User: Which surface of the target, the SAV-6107-like HEPN domain-containing protein from Actinomycetes, does this minibinder cover?

Target: MTATVPRPTRTTNPRPVPAPVADPQVGDLLDRCRTGLLTAGNATSAADRFATAHLAALRAAAAMLAARPLPARRTRLRSVWDIVPLVAPELAEWCQFFAATARRRAALERGSAQVSPREADDLVRQVGLFLDDVTARLGLPPVTSAPPLLRPVVC

Starting binder: MSEKEKAIRELLKKAIKELKEKGRDEISQPLIGNLAFAIALAGTEEEIEEAKKGNKPYAEFIKALRTGDLEKALELLEKILEEEEEQ

Folding the sequences together gives this model.
């Protein structure tokens, strides 16, 4: 006897939130993004701040990848920023921005570029906004309920 | 090799085996989860430099993860695992 009323309805959104509670990896990655932003804010050089902020962004992106199923289609592994839009197309503009950031970071490693303190501070701020967006889309409480990184806005 | 390195390598061995069996067009959720966890373990520039002193091939793998270059990270891991199997 298996006659039970099905739970899902056609107009109900998929259950977006319960998986993060049942999957501690997602919450841990978001926490590590937040901690990474604090570390970046305290970095002593602009180059270190920039690199640390980008790593923090990768942790938030990883949380999105861990939380959402991959589509069953052709996917070639290249970079995190190429894969995130497959599970979160709404983040595609963020991913384009961070892909450019990753290329800038590679140039810094080669010694062919520098980053100013202003550019590094701006990246920290942008990663904070990205973390907020990812957290909201995963249906989790805002991780920015703590004070944001206190940098004056130029302009 | 540290316990953290051993745990990461064991998780990723299954991911590499799956990629070889199914091809790169069928990336699974376990593979993504393992890569996400490895990214979470990546540290600051200082922490990575210290890891390089202890295990250079592993440090290069972590460096690739830290930049988000999954293709390079998996290539490096495959080479590390192949060298182990040639014993």
């Amino acid at each position: 006897m298996t006659a039970t009323v099905p739970r899902p309805t056609r107009t109900t959104n998929p259950r977006p939130v319960p998986a993060p509670v049942a999957d501690p990896q997602v919450g841990d990655l978001l926490d590590r993004c937040r901690t990474g932003l604090l570390t970046a804010g305290n970095a002593t050089s602009a180059a270190d701040r920039f690199a640390t902020a980008h790593l923090a962004a990768l942790r938030a992106a990883a949380a999105m990848l861990a939380a959402r199923p991959l589509p069953a289609r052709r996917t070639r592994l290249r970079s995190v920023w190429d894969i995130v839009p497959l599970v979160a197309p709404e983040l595609a503009e963020w991913c384009q921005f961070f892909a450019a950031t990753a290329r800038r970071r590679a140039a810094l490693e080669r010694g062919s570029a520098q980053v100013s303190p202003r550019e590094a501070d701006d990246l920290v701020r942008q990663v904070g906004l990205f973390l907020d967006d990812v957290t909201a889309r995963l249906g989790l409480p805002p991780v920015t309920s703590a004070p944001p990184l206190l940098r004056p806005v130029v302009c | 090799m540290s316990e953290k390195e051993k745990a990461i390598r064991e998780l990723l061995k299954k991911a590499i085996k799956e990629l070889k069996e199914k091809g790169r067009d069928e990336i699974s959720q376990p593979l993504i989860g393992n890569l996400a966890f490895a990214i979470a373990l990546a540290g600051t520039e200082e922490e990575i430099e210290e890891a390089k002193k202890g295990n250079k091939p592993y440090a290069e793998f972590i460096k690739a993860l830290r930049t988000g270059d999954l293709e390079k990270a998996l290539e490096l891991l495959e080479k590390i695992l192949e060298e182990e199997e040639e014993q």

Model: It covers a helical face, where target Leu29, Leu58, Ala62 and Leu65 lie among several arginines, and a neighboring loop that includes Leu70 and Leu77. All structures and binding effects here are computed, not measured in a laboratory. Each step makes swaps in the parent, the best binder so far, and is compared with it.

User: Binder Arg66 rests against target Arg105, positive beside positive. Is R66Y a gain or a loss?

Model: A predicted loss, so the parent stays. The model cannot place the variant reliably. Tyrosine removes the like-charge pairing, but its rigid ring may fit poorly here.

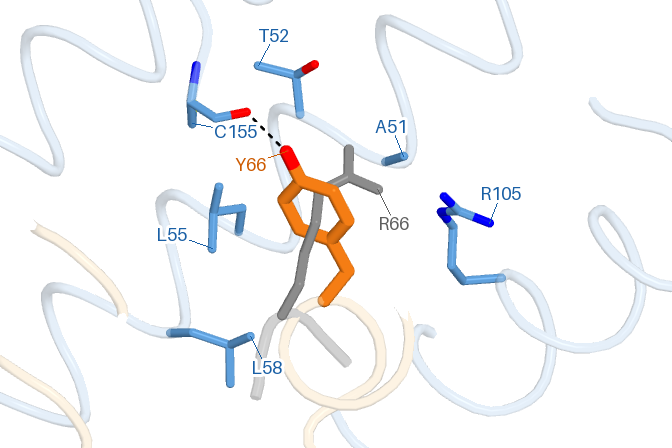
R66Y near target Leu55, Leu58 and Arg105, with the old side chain gray, the new one orange and target residues blue. Here and below, any dashes link polar atoms that lie close in one sampled model; the text follows the consensus of the predictions, so the two can differ.

User: Binder Gly43 grazes target Leu55 and Arg59, while Lys14, Leu19 and Glu75 make no lasting contact. Is binding lower or higher after K14E+L19A+G43A+E75K?

Model: Lower, as modelled, with no dependable pose. The old contacts explain little, though losing a flexible loop glycine or trimming a helix leucine could disturb the binder's own fold.

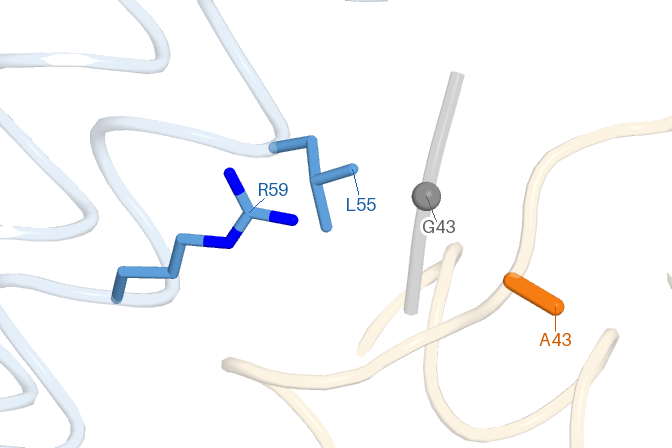
G43A beside target Leu55 and Arg59.

User: Binder Gly33 brushes target Gln25, and Ala40 touches target Leu29 and makes a backbone hydrogen bond with Arg32. What's the verdict on G33Q+A40Q?

Model: Very unfavorable: predicted binding is much weaker and the placement uncertain. Two long side chains replace tiny ones, so crowding is plausible.

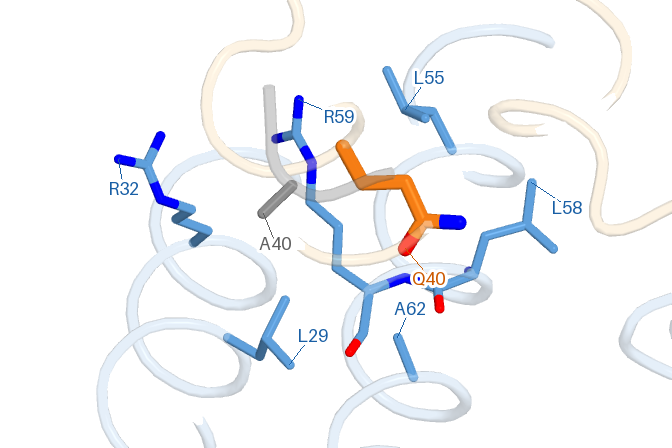
A40Q, overlaid on the parent's pose, near target Leu29, Arg32 and Arg59.

User: Binder Gln29 hydrogen-bonds to the backbone of target Leu65, Arg68 and Leu70. Binder Arg66 meets target Arg105, and the binder's own Leu70 lies against target Leu77, Ser79 and Val80. Does Q29L+R66F+L70V hold on as well as the parent?

Model: No, it is expected to hold far less well, and no clear pose emerges. A leucine side chain cannot make glutamine's hydrogen bonds, which may matter, but the other swaps could contribute too.

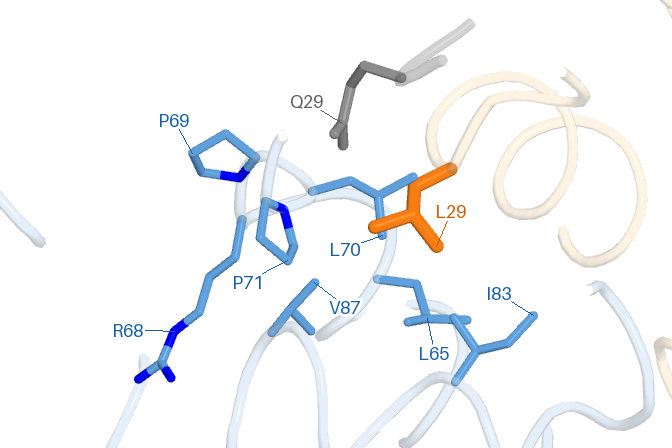
Q29L, overlaid on the parent's pose, near target Leu65, Arg68 and Leu70.

User: Binder Ala36 sits against target Ala62, and binder Leu70 against target Leu77, Ser79 and Val80. Is A36F+L70Y a gain or a loss?

Model: A large predicted loss, with no settled arrangement. Either aromatic ring may be too big for the space the smaller residue fills.

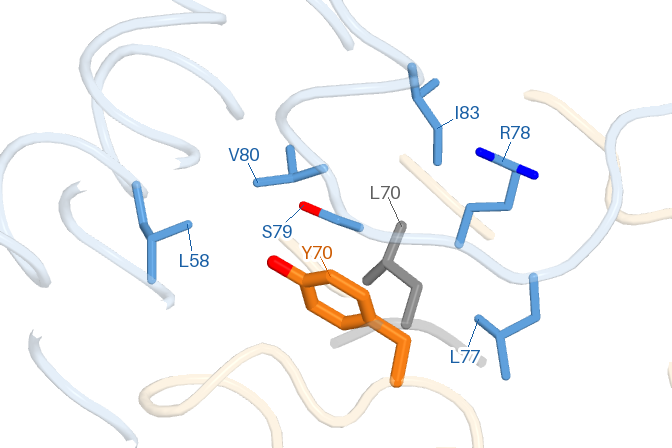
L70Y among target Leu77, Ser79 and Val80.

User: Binder Ile39 contacts target Leu58, Glu45 lies near the like-charged target Glu109, and Asp69 skims target Arg78 and Ser79. Is binding lower or higher after I39V+E45L+D69H?

Model: Computed binding is lower, and the pose is unresolved. Any relief of repulsion may be outweighed by a shorter reach toward Leu58, or by removing two acids near an arginine-rich surface.

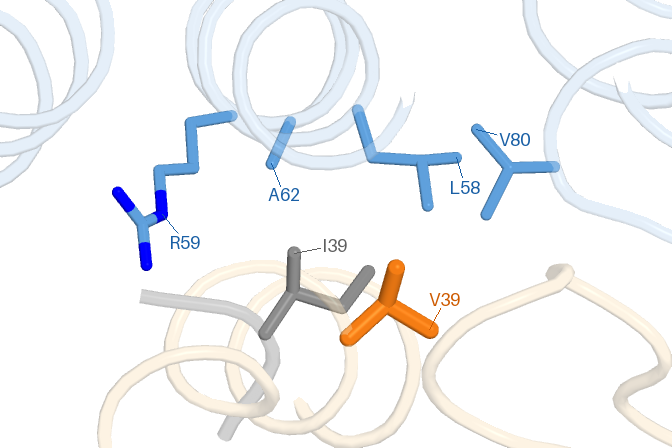
I39V near target Leu58, Arg59 and Ala62.

User: Binder Asp25 lightly touches target Arg74 and Thr75, as Asp69 does target Arg78 and Ser79. What's the verdict on D25L+D69Q?

Model: Unfavorable, with weaker predicted binding and no trustworthy pose. Both swaps remove a negative charge near the target's positive loop, so longer-range attraction may suffer.

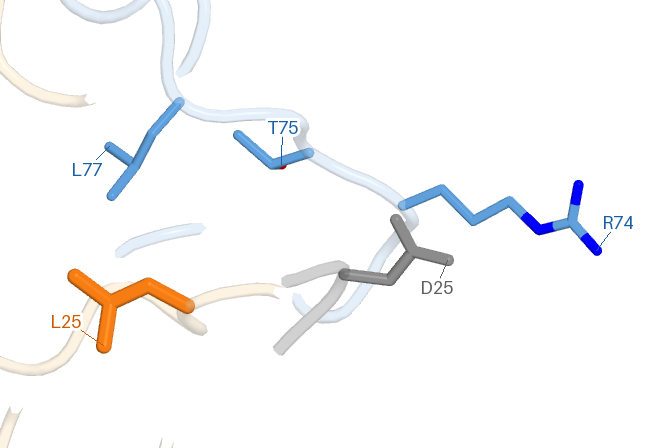
D25L, overlaid on the parent's pose, near target Arg74, Thr75 and Leu77.

User: Binder Arg24 grazes target Thr75, Ile27 contacts target Leu70, Thr75 and Leu77, Leu74 also meets Leu77, and Leu31 has no steady partner. Does R24Y+I27L+L31Q+L74F hold on as well?

Model: No, less well in the prediction, which leaves its position in doubt. Reshaping the packing around target Leu77 could be responsible, but no swap can be singled out.

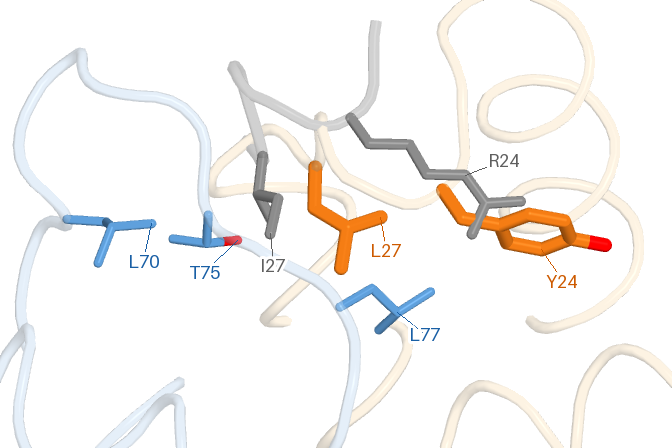
I27L and R24Y near target Leu70, Thr75 and Leu77.

User: Binder Ile39 touches target Leu58, Lys63 just reaches target Glu109, and Arg66 adjoins target Arg105. Is I39L+K63L+R66F a gain or a loss?

Model: A modelled loss, without a convincing pose. It again puts a ring at binder position 66, which strengthens the suspicion of a poor fit without proving it.

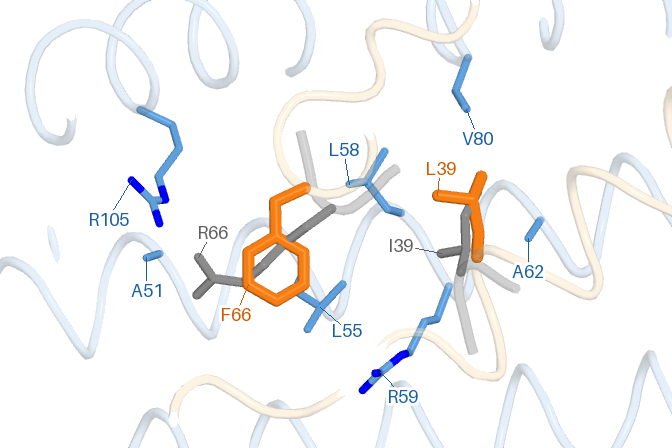
R66F and I39L near target Leu55, Leu58 and Arg105.

User: Binder Asp25 and Ile27 lie along the target loop around Thr75. Binder Ala42 makes a backbone hydrogen bond with target Arg59, and Glu71 pairs backbones with target Arg78. Is binding lower or higher after D25H+I27V+A42K+E71L?

Model: Much lower, by prediction, and the model finds no firm placement. Removing two acids and adding a lysine probably suits these arginines badly.

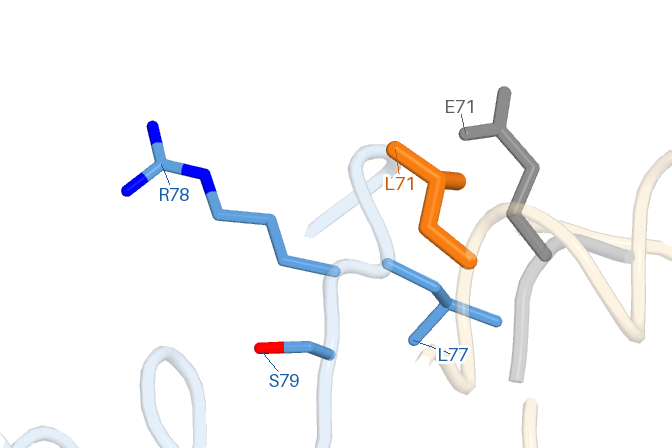
E71L beside target Leu77, Arg78 and Ser79.

User: Binder Glu26 has no regular contact, and Gly33 brushes target Gln25. What's the verdict on E26N+G33N?

Model: Favorable: predicted binding is stronger, and this becomes the parent. Binder Asn33 makes a backbone hydrogen bond with target Gln25, while Asn26 grazes target Arg74 and Thr75. Binder Asp25 gains a salt bridge to target Arg76, and Ile27 pairs backbones with Thr75. The two loops seem to mesh better, though the credit cannot be divided.

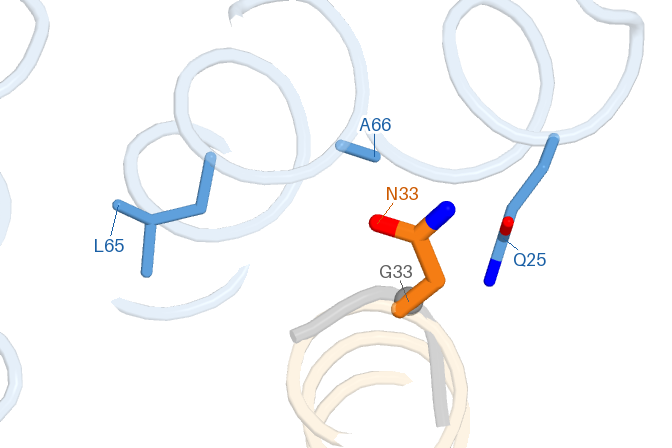
G33N near target Gln25, Leu65 and Ala66.

User: Binder Arg24 skims target Thr75, Arg76 and Leu77, and Lys63 skims target Glu109. Does R24Y+K63N hold on as well?

Model: Yes, and the model expects even better, so both swaps carry forward. Binder Tyr24 pairs backbones with target Leu77. Binder Asn63 hydrogen-bonds to target Arg105 and rests on Glu109, while the Asp25 salt bridge disappears. Shedding positive charges near arginines may help, and R24Y's earlier setback may have come from its companion swaps.

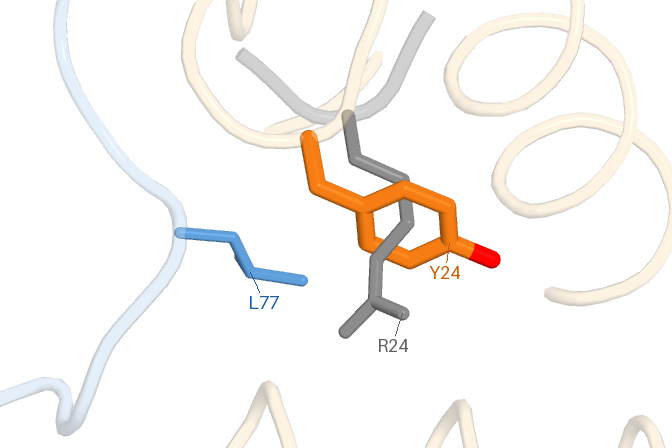
R24Y beside target Leu77.

User: Binder Gln29 now bonds to the backbone of target Leu65 and Leu70. Binder Arg66 makes a backbone hydrogen bond with target His54, touches Leu55 and remains near Arg105. Is Q29Y+R66K a gain or a loss?

Model: A large computed loss, with no reliable pose. Tyrosine probably cannot reproduce glutamine's bonding geometry, and lysine keeps the like charge.

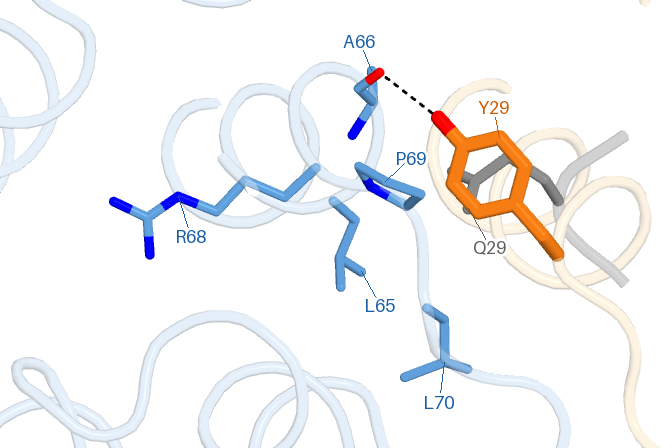
Q29Y near target Leu65, Arg68 and Leu70.

User: Binder Ile32 contacts target Leu65 and Leu70, Ala42 now only grazes target Leu55 and Arg59, and Thr67 leans on target Arg105. Is binding lower or higher after I32L+A42L+T67S?

Model: Higher, as predicted, making this the parent. Binder Leu32 lies against target Leu70 and Ile83. Binder Leu42 reaches target Leu55 and makes a backbone hydrogen bond with Arg59, while Ser67 hydrogen-bonds to target Arg105. Better hydrophobic packing and the polar bonds may each contribute.

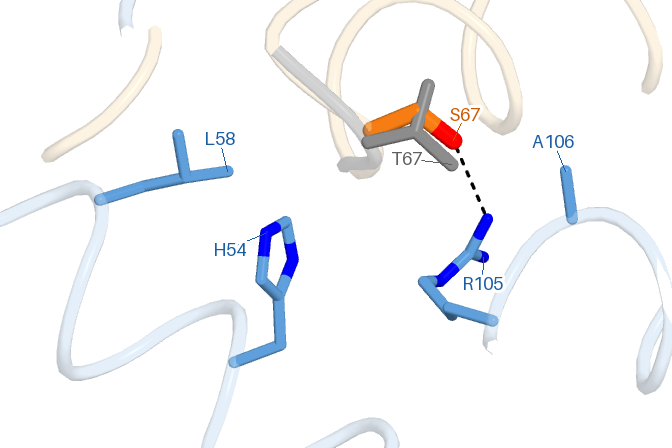
T67S near target His54, Leu58 and Arg105.

User: Binder Ala40 still touches target Leu29 and has its backbone bond with Arg32. What's the verdict on A40G?

Model: Favorable, with stronger modelled binding, so it is kept. Binder Gly40 retains the Arg32 bond and gives up the Leu29 contact, while binder Ile39 gains target Ala62. Removing the methyl group probably lets the helix settle closer, which also fits the poor showing of the variant with glutamine here.

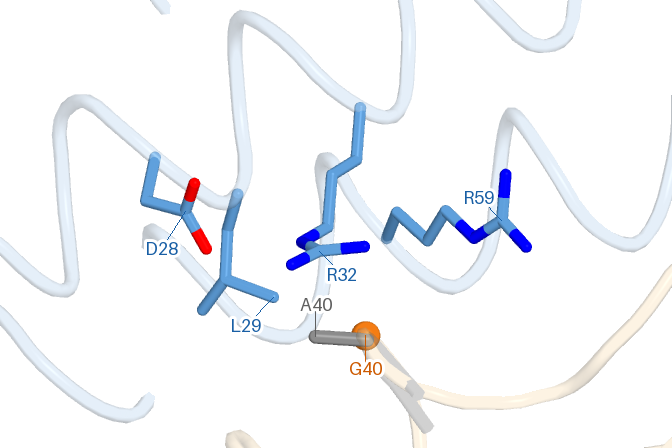
A40G near target Leu29, Arg32 and Arg59.

User: Binder Leu32 contacts target Leu70 and Ile83, Arg66 remains near target Arg105, and binder Leu70 contacts target Leu77 and Val80. Does L32F+R66K+L70T hold on as well?

Model: No, far less well in the model, and its placement is unclear. Phenylalanine may crowd the site, while threonine offers less hydrophobic surface than leucine.

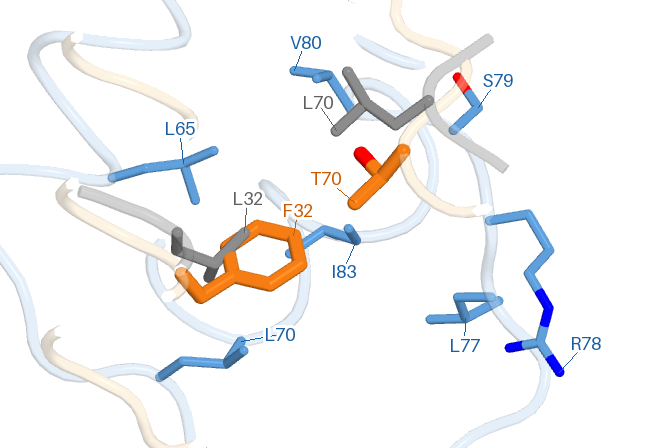
L70T and L32F near target Leu70, Leu77, Val80 and Ile83.

User: Binder Gln29 bonds to the backbone of target Leu65 and Leu70, Phe37 rests on target Gln25, Arg66 faces target Arg105, and Asp69 brushes target Ser79. Is Q29R+F37Q+R66I+D69E a gain or a loss?

Model: A predicted gain, and the new parent. Binder Arg29 bonds to the backbone of target Leu65, Ala66 and Arg68 and lies against Leu70. Binder Ile66 packs against target Arg105, while Gln37 and Glu69 make only glancing contact. Elsewhere, binder Leu19 reaches target Leu77, and Ile39 and Ser67 gain backbone bonds with target Arg59 and Trp81, although Tyr24 and Ile27 lose some packing. Arginine's several hydrogen donors and a neutral, non-aromatic residue at 66 are plausible reasons, neither tested alone.

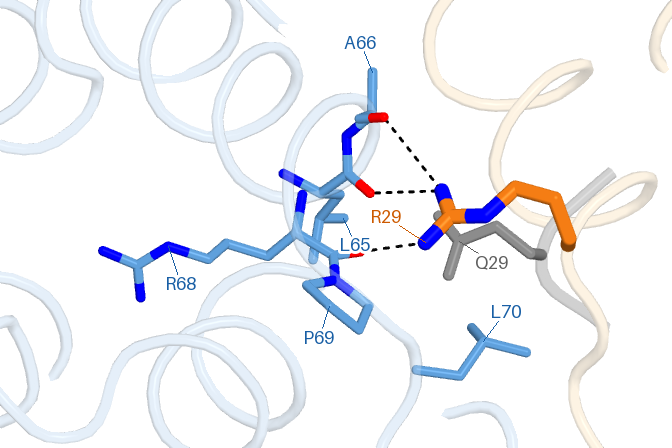
Q29R near target Leu65, Ala66, Arg68 and Leu70.

User: Binder Arg29 holds that stretch of target backbone, and Leu42 has a backbone bond with target Arg59. Is binding lower or higher after R29L+L42D?

Model: Predicted binding is much lower, with no credible pose, so the parent stays. Leucine at 29 again lacks side-chain hydrogen donors, and aspartate may sit badly near target Leu55.

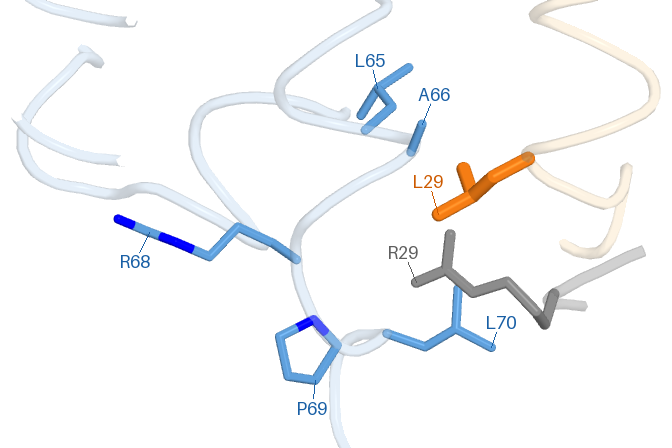
R29L, overlaid on the parent's pose, near target Leu65, Ala66 and Arg68.

User: Which design comes out best, and what does this target want?

Model: The best carries R24Y+E26N+Q29R+I32L+G33N+F37Q+A40G+A42L+K63N+R66I+T67S+D69E. It has a confidently modelled interface and far better predicted binding than the start.

Final binder: MSEKEKAIRELLKKAIKELKEKGYDNISRPLLNNLAQAIGLLGTEEEIEEAKKGNKPYAEFINALISGELEKALELLEKILEEEEEQ

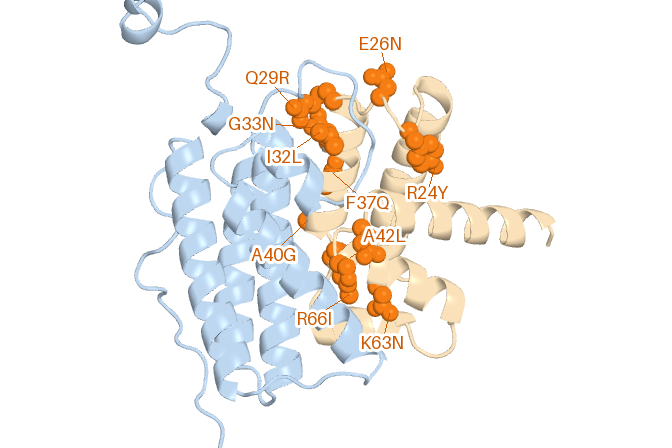
The final complex, with the target pale blue, the binder pale orange and side chains that differ from the start as orange spheres.

The predictions favor a flexible hydrogen donor at binder position 29, glutamine or arginine, facing the backbone around target Leu65. They favor small residues at binder positions 36 and 40, and aliphatic ones at 27, 32, 39 and 70 against target Leu58, Ala62, Leu70, Leu77 and Val80. Binder residues 24 to 27 pair backbones with target Thr75 and Leu77.

Around this core, the modelled charges are largely complementary: binder Asp25, Glu45 and Glu71 meet target Arg74, Arg105 and Arg76, and binder Lys52 meets target Glu109. Neutral Asn63, Ile66 and Ser67 appear to suit the area around target Arg105.

The predictions argue against an aromatic ring at binder position 66, leucine or tyrosine at 29, bulk at 36 or 40, replacing binder Leu70, and removing acids near the target's arginines. Only R66Y and A40G are tested singly, so the other preferences are inferred from combined swaps.